# Fitting a nanobody to a BrnT family toxin

The site on this BrnT family toxin from Pseudomonadota poses a mixed chemical problem. Aromatic and aliphatic side chains lie among charged groups, spread over helix, strands and loops. A binder has to cover the oily surface without stranding the polar atoms beside it.

Target sequence: MIEFDPDKARLNRLKHGIDFTDVEPVFFDPRAFTTDRPWPTPRGTELRHITTGTDALGRVVTVVWTRRGTNLRLISARRPREDERKHYEEVG

Starting nanobody (VHH) sequence: EVQLAESGGGLVEPGGSLRLSCAASGRVRIGITAGWGRQAPGKQRELVATIVSGGSTNYVDSVKGRFTISRDNAKNTVYLQMNSLKPEDTAVYYCNALLRDSGGVVFESWGQGTQVTVSS

The two are predicted to dock like this:
């Protein structure tokens, strides 16, 4: 199950021009790559995943998400950094 | 209708090995996350191994170093290699995955389970 906070989705669209409803195909992109980043929170360390892939509009995007049981929670979606885009384009 | 089908369970002696397979129906595609859970008698189901496609694997402490999750995206299949099996590994093992059907509907699913029994 892919889940997100609607208020965060709205803010993400305003900040990055990327709608969370468009990023779902990233999670089924066979070329996508993911790096892990531990993230400190008041309750301890949360493992965040940073995945670069192609969205519903054909754009290369970078999605930050975390796993909650079997569910995925979207945190943000942004344009990839140059190194992330280069890596995605070189994966083969 | 069955979308994830596990196989490879059985009876094995302590210290033995089993390889579980989870095949997704041709009508669905396994997405970025997949895993294996298990449910021992009288206990709640627990997720024991997870894999992120193009990324990392994670395990609960009780199986680290003994179990290895892998996947073959071309075959739409997830595997669990279980080595050095112990009686406490006895459980029904369930495949779990993020799925997308041919109509583009995204959902999470569990398989029907395969019994693993470790007994001397």

All structures and effects on binding described here come from computation, not experiment. Residues are numbered sequentially along each chain, without an antibody numbering scheme. Every mutation is in the binder, and each mutant is built from and compared with the working design, the best found up to that point.

## CDR2 and the neighbouring loops

The first mutant, S53T, adds a methyl group to a CDR2 serine that grazes target Ala32 and Thr34. Predicted affinity shows no real departure from the working design, which stays as it is. The threonine makes the same faint contacts, so its methyl apparently finds little to do here. Binder Thr33 also loses its packing on target Trp65.

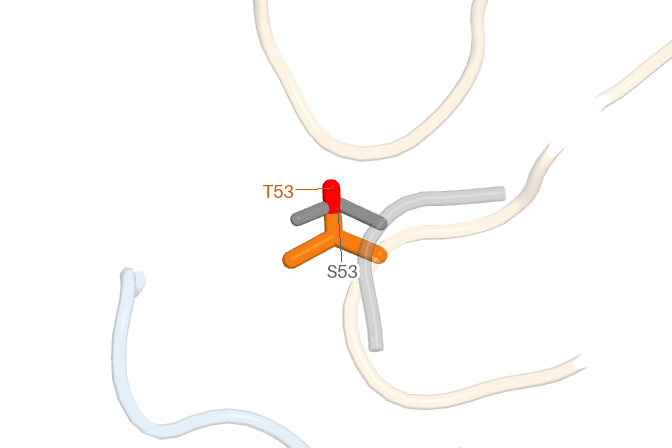
Close-up of S53T, with the old side chain gray and the new one orange; target residues, blue in other views, are too distant to be drawn. The close-ups each come from a single predicted structure, whose polar contacts are dashed; a bond that most other predictions lack is treated as absent in the text.

N58L+V106F changes a CDR2 asparagine that brushes target Leu47 and a CDR3 valine that rests on target Glu24 and Phe28. The predicted binding call is a large loss. No reliable complex emerges. A phenyl ring may be too big for the valine's place, but the mutations cannot be judged separately.

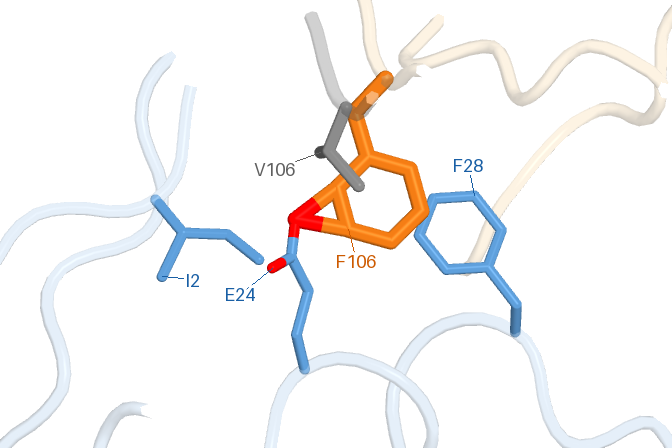
V106F beside target Ile2, Glu24 and Phe28.

In G31W+E108H, the CDR1 glycine lies lightly against target Phe27 and Phe28, while the CDR3 glutamate packs against target Thr70 and hydrogen bonds to it. The pair is predicted to be highly detrimental to binding, and its placement is uncertain. Crowding by tryptophan and loss of the glutamate's hydrogen bond are both possible causes.

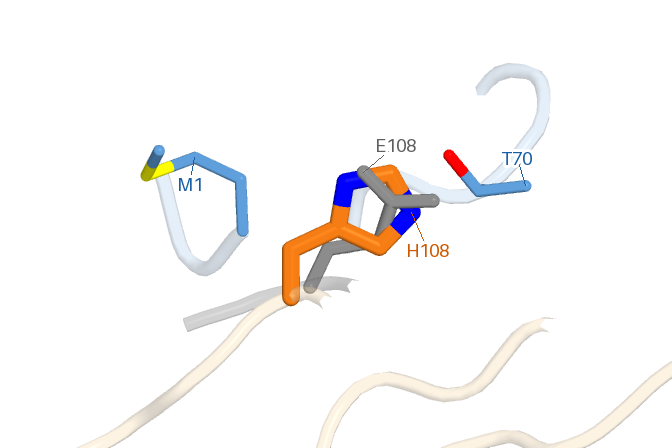
E108H laid onto the earlier pose, near target Met1 and Thr70.

V52F enlarges a CDR2 valine that sits on target Thr34 and Trp65. This mutant is expected to be a far poorer binder than the working design. With no dependable pose, one can only infer that the ring is hard to accommodate in the interface as it stands.

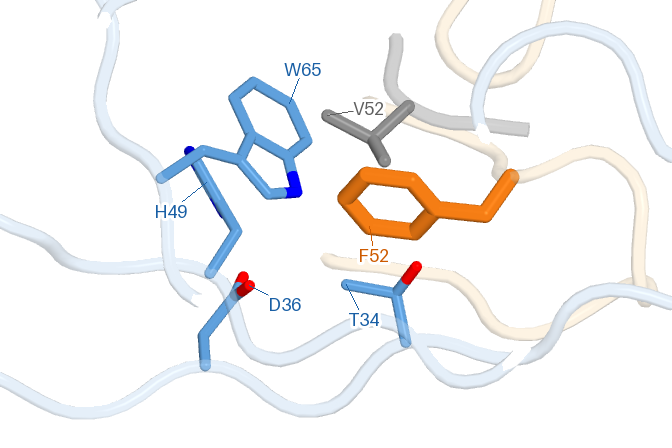
V52F with target Thr34, Asp36, His49 and Trp65.

A34F+G54V alters a CDR1 alanine just within reach of target Arg67 and a CDR2 glycine whose backbone hydrogen bonds to that of target Thr34. Predicted affinity declines steeply, and the binder finds no settled position. Glycine allows backbone angles that valine resists, so strain is plausible, as is crowding by the phenylalanine.

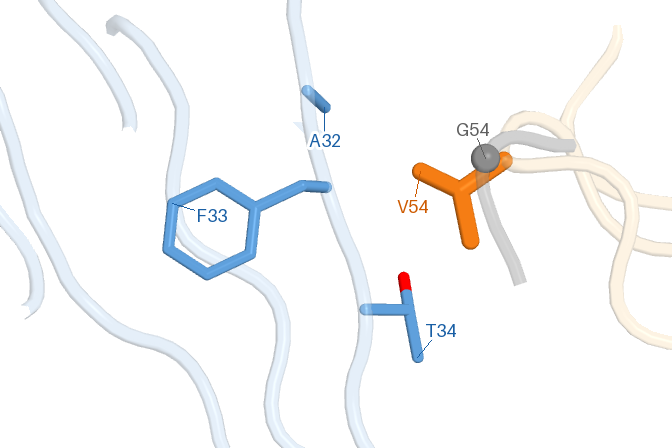
G54V laid onto the earlier pose, beside target Ala32, Phe33 and Thr34.

## Around the target's Phe28 and Thr70

T50L+L98I replaces a CDR2 threonine lying against target Arg67 and a CDR3 leucine lying against target Phe28. The computed result is a heavy loss of binding, with no trustworthy complex. Isoleucine branches nearer the backbone than leucine and may fit differently, although the lost hydroxyl at position 50 could equally matter.

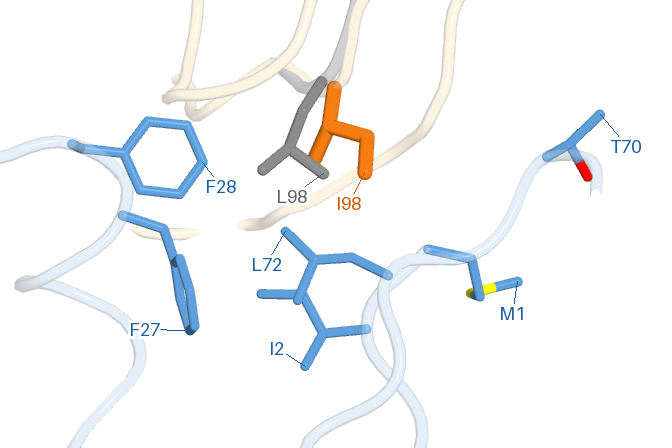
L98I among target Ile2, Phe27, Phe28 and Leu72.

I32N+T33V acts on the middle of CDR1. Binder Ile32 packs on target Phe27, Thr51 and Trp65 and shares a backbone hydrogen bond with that phenylalanine. Binder Thr33 meets target Trp65, Arg67 and Leu72. The mutations are predicted to harm binding severely, and the pose is unresolved. Burying a polar amide in the isoleucine's largely oily surroundings could be costly, though the valine may contribute.

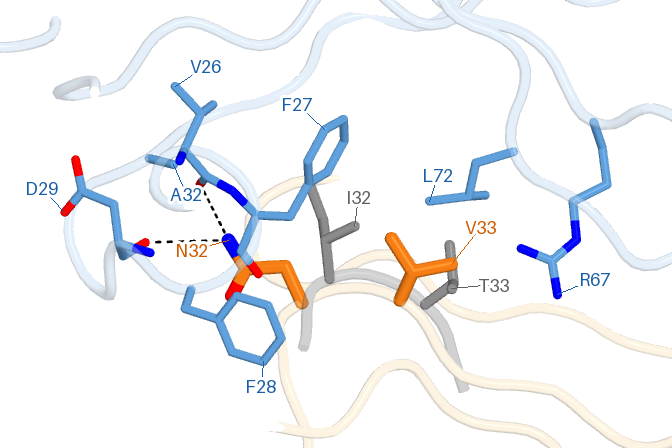
I32N+T33V near target Phe27, Phe28, Arg67 and Leu72.

G31F+G104S gives side chains to two glycines, the first skimming target Phe27 and Phe28 and the second, in CDR3, skimming target Glu24. The mutant is expected to bind much more weakly, and it cannot be placed with confidence. Either glycine may supply clearance or flexibility that its loop needs.

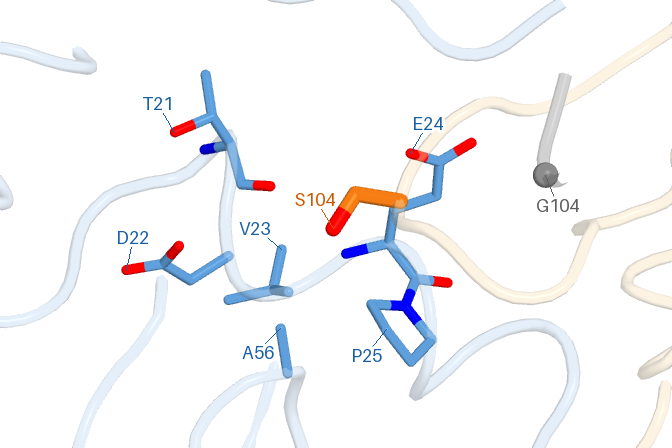
G104S laid onto the earlier pose, near target Asp22, Val23, Glu24 and Pro25.

F107Q+E108F moves an aromatic ring one place along CDR3. Binder Phe107 has no steady contact with the toxin, and binder Glu108 engages target Thr70. Predicted affinity improves, and this mutant becomes the working design.

Binder Phe108 packs on target Arg67, Thr70, Asn71 and Leu72 and makes a backbone hydrogen bond with the threonine, while binder Gln107 only brushes target Met1 and Thr70. Elsewhere, binder Leu47 reaches target Arg67, binder Leu98 reaches target Leu72, and binder Asn58 hydrogen bonds to target Asp36. Binder Thr33, Thr50 and Asn96 each give up some packing. The ring probably covers this patch more fully than glutamate does, but the gain belongs to the pair.

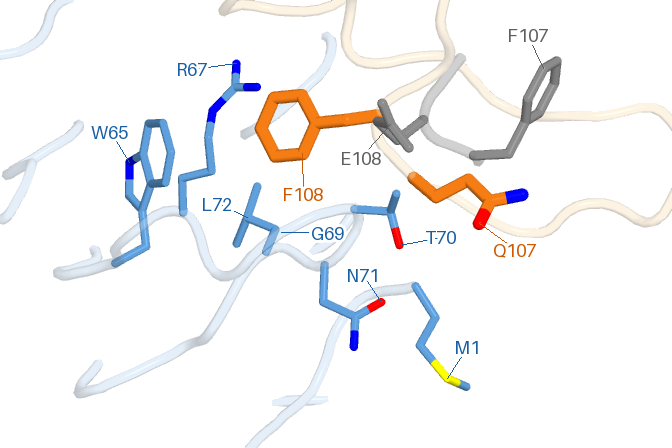
F107Q+E108F, with the old binder laid onto the new pose, near target Met1, Arg67, Thr70, Asn71 and Leu72.

V105Y replaces a CDR3 valine that packs on target Met1. The predicted call is a loss. The tyrosine holds no lasting contact, and the backbone hydrogen bond between binder Phe108 and target Thr70 disappears. The larger side chain seems to unsettle this stretch of the loop.

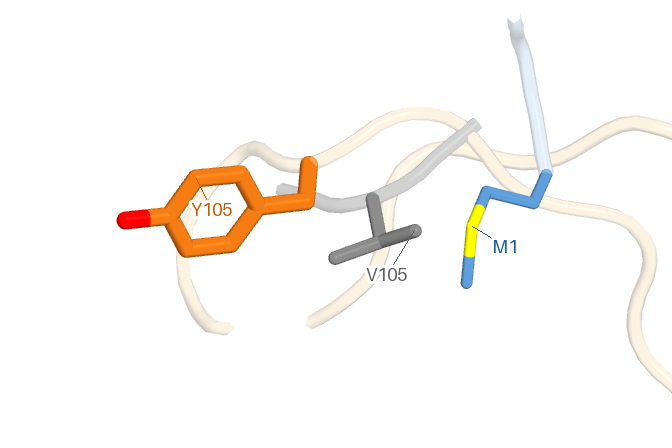
V105Y beside target Met1.

G31D+F108W puts a charge at the glycine next to target Phe27 and Phe28 and enlarges the ring on target Arg67, Thr70, Asn71 and Leu72. The combination is predicted to be very damaging to binding, and it yields no credible pose. The indole may be oversized, or position 31 may lack room for a side chain.

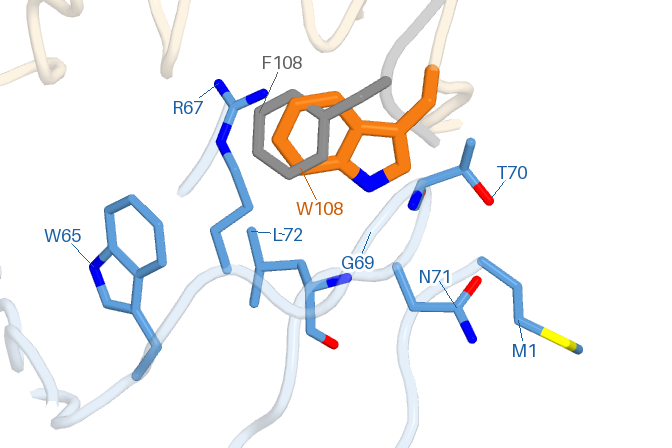
F108W laid onto the earlier pose, among target Trp65, Arg67, Thr70, Asn71 and Leu72.

## The face bearing the target's Trp65

I32L substitutes an isomer for the isoleucine on target Phe27, Thr51 and Trp65. The mutant is expected to be a poorer binder. Leucine keeps all those partners and the backbone hydrogen bond, so the contacts do not explain the decline. A finer preference for isoleucine's shape is possible.

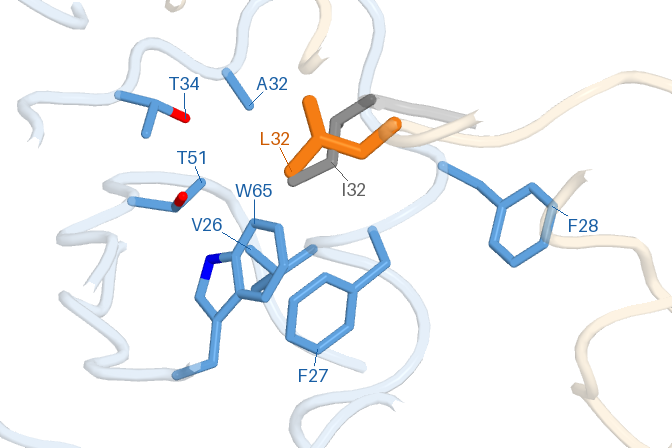
I32L against target Phe27, Thr51 and Trp65.

In N58Y+L98R, the asparagine hydrogen bonds to target Asp36 and packs on target Leu47, and the leucine lies on target Phe28 and Leu72. Predicted affinity falls sharply, with no well-defined complex. The pair removes a hydrogen-bonding amide and brings a charge to a hydrophobic patch, and either could be responsible.

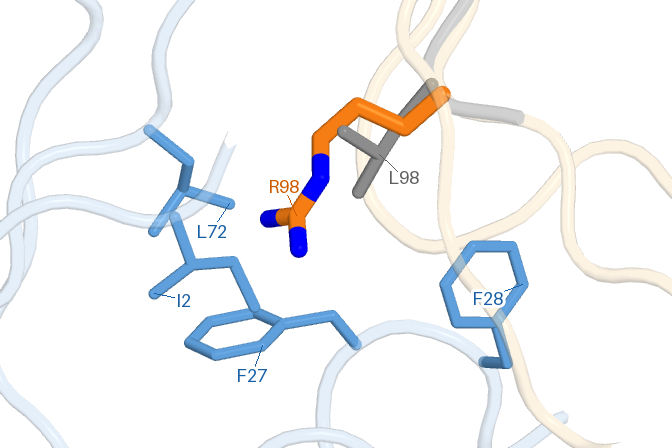
L98R laid onto the earlier pose, near target Ile2, Phe27, Phe28 and Leu72.

V52F+S53T combines two earlier mutations, at the valine on target Thr34 and Trp65 and the serine that grazes target Ala32, Phe33 and Thr34. The predicted call is a gain, and both are carried into the working design.

Binder Phe52 keeps the valine's partners and adds target His49. Binder Thr53 packs on target Pro30 and hydrogen bonds to the backbone of target Ala32. Binder Phe108 now reaches target Trp65, as binder Thr33 loosens from it and binder Leu47 leaves target Arg67. Neither mutation helps alone in the starting design, so the ring may depend on the adjacent threonine, the altered CDR3, or both.

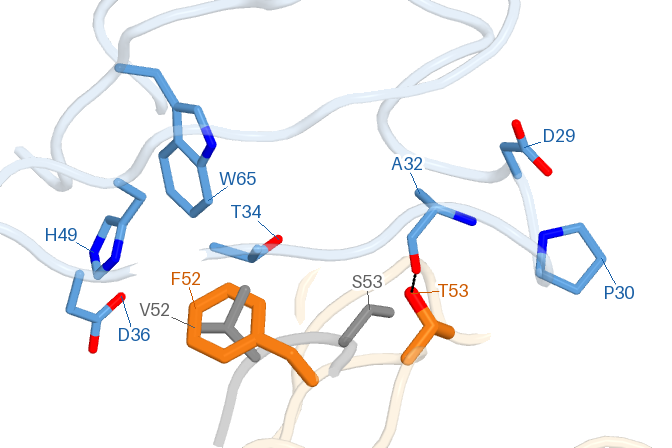
V52F+S53T with target Pro30, Ala32, Thr34, His49 and Trp65.

F52V+L99F takes away the ring on target Thr34, His49 and Trp65 and enlarges a CDR3 leucine that only skims target Phe28. It is predicted to be strongly detrimental to binding. Binder Phe99 remains peripheral, and binder Val52 falls short of target His49. Binder Thr53 and Ser56 lose hydrogen bonds to the target backbone, and binder Phe108 leaves target Trp65. Contacts gained by binder Thr33, Leu47 and Ser56 evidently do not compensate. This suggests that the ring helps seat CDR2, although L99F may share the blame.

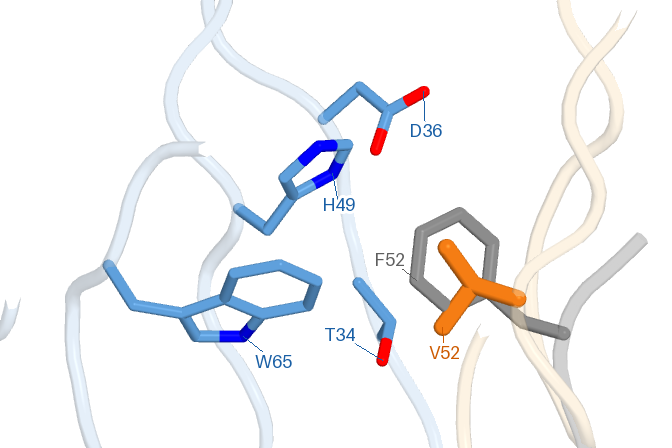
F52V with target Thr34, Asp36, His49 and Trp65.

F52T changes only that ring, again starting from its contacts with target Thr34, His49 and Trp65. The mutant is expected to bind less well. The threonine retains just target Thr34, and binder Ser56 loses its hydrogen bond to that residue's backbone, though binder Thr33 regains target Trp65. In this background, phenylalanine appears to span a surface that a small side chain cannot.

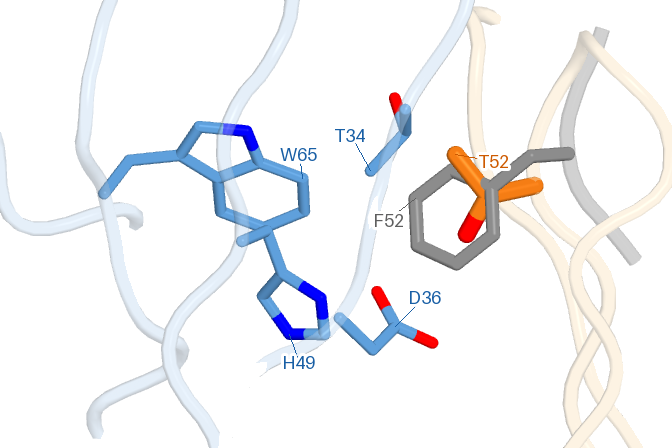
F52T with target Thr34, Asp36, His49 and Trp65.

G31Y+R100H changes the glycine beside target Phe27 and Phe28 and a CDR3 arginine that forms a salt bridge with target Glu24 and packs on target Phe28. Predicted affinity drops far below that of the working design, and the pose is indeterminate. Histidine is shorter and mostly neutral, so it probably cannot keep the salt bridge. Every mutant replacing binder Gly31 has also fared badly, though always with a second mutation present.

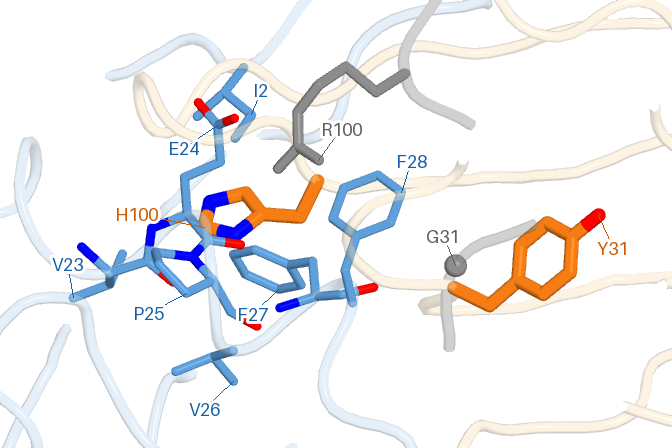
G31Y+R100H laid onto the earlier pose, near target Glu24, Phe27 and Phe28.

T33F replaces a CDR1 threonine that by now only grazes target Trp65. The predicted call is a gain, and the mutation joins the working design. Binder Phe33 makes just a glancing contact with target Arg67, too little to explain the result. Binder Leu98 gains packing on target Phe28 as binder Ile32 loses it, and binder Gln107 settles on target Thr70, so the benefit may come indirectly through repositioned loops.

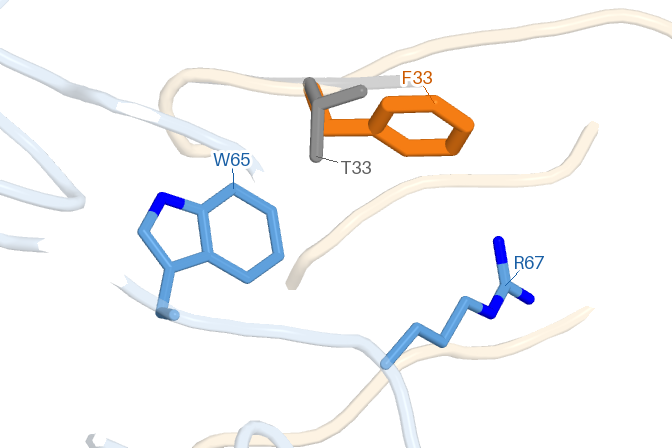
T33F near target Trp65 and Arg67.

## The assembled interface

The best design is T33F+V52F+S53T+F107Q+E108F. It is predicted to bind far better than the starting nanobody, and its interface is modelled with confidence.

Final sequence: EVQLAESGGGLVEPGGSLRLSCAASGRVRIGIFAGWGRQAPGKQRELVATIFTGGSTNYVDSVKGRFTISRDNAKNTVYLQMNSLKPEDTAVYYCNALLRDSGGVVQFSWGQGTQVTVSS

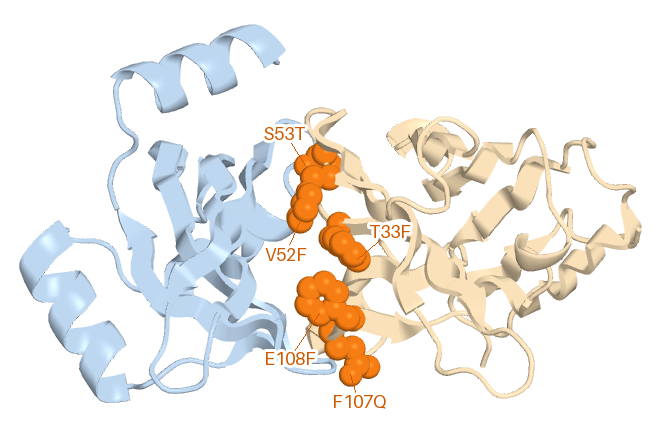
The final complex, with the target pale blue, the binder pale orange and the side chains that differ from the start as orange spheres.

The predictions favor hydrophobic coverage around target Trp65 from several sides. Binder position 32 prefers isoleucine, even over leucine, against target Phe27, Thr51 and Trp65. Phenylalanine at binder position 108, introduced with Gln107, covers target Trp65, Arg67 and the stretch from Thr70 to Leu72. Phenylalanine at binder position 52 spans target Thr34, His49 and Trp65, but is favored only in a design that also has Thr53 and the altered CDR3. Phenylalanine at binder position 33 helps with little direct contact.

Around target Phe28, the favored design keeps the aliphatic binder residues Leu98 and Val106, along with Arg29 and Arg100, the last paired with target Glu24. Hydrogen bonds to the target backbone run from binder Ile32 to Phe27, from binder Thr53 and Gly54 to Ala32, from binder Val106 to Met1, and from binder Phe108 to Thr70. Binder Asn96 adds a hydrogen bond to target Arg67.

The predictions argue against tyrosine at binder position 105 and against shrinking binder Phe52 once it is seated. More tentatively, since the evidence comes from paired mutations, they favor keeping glycine at binder positions 31, 54 and 104, and avoiding polar or charged side chains at 32 and 98 and tryptophan at 108.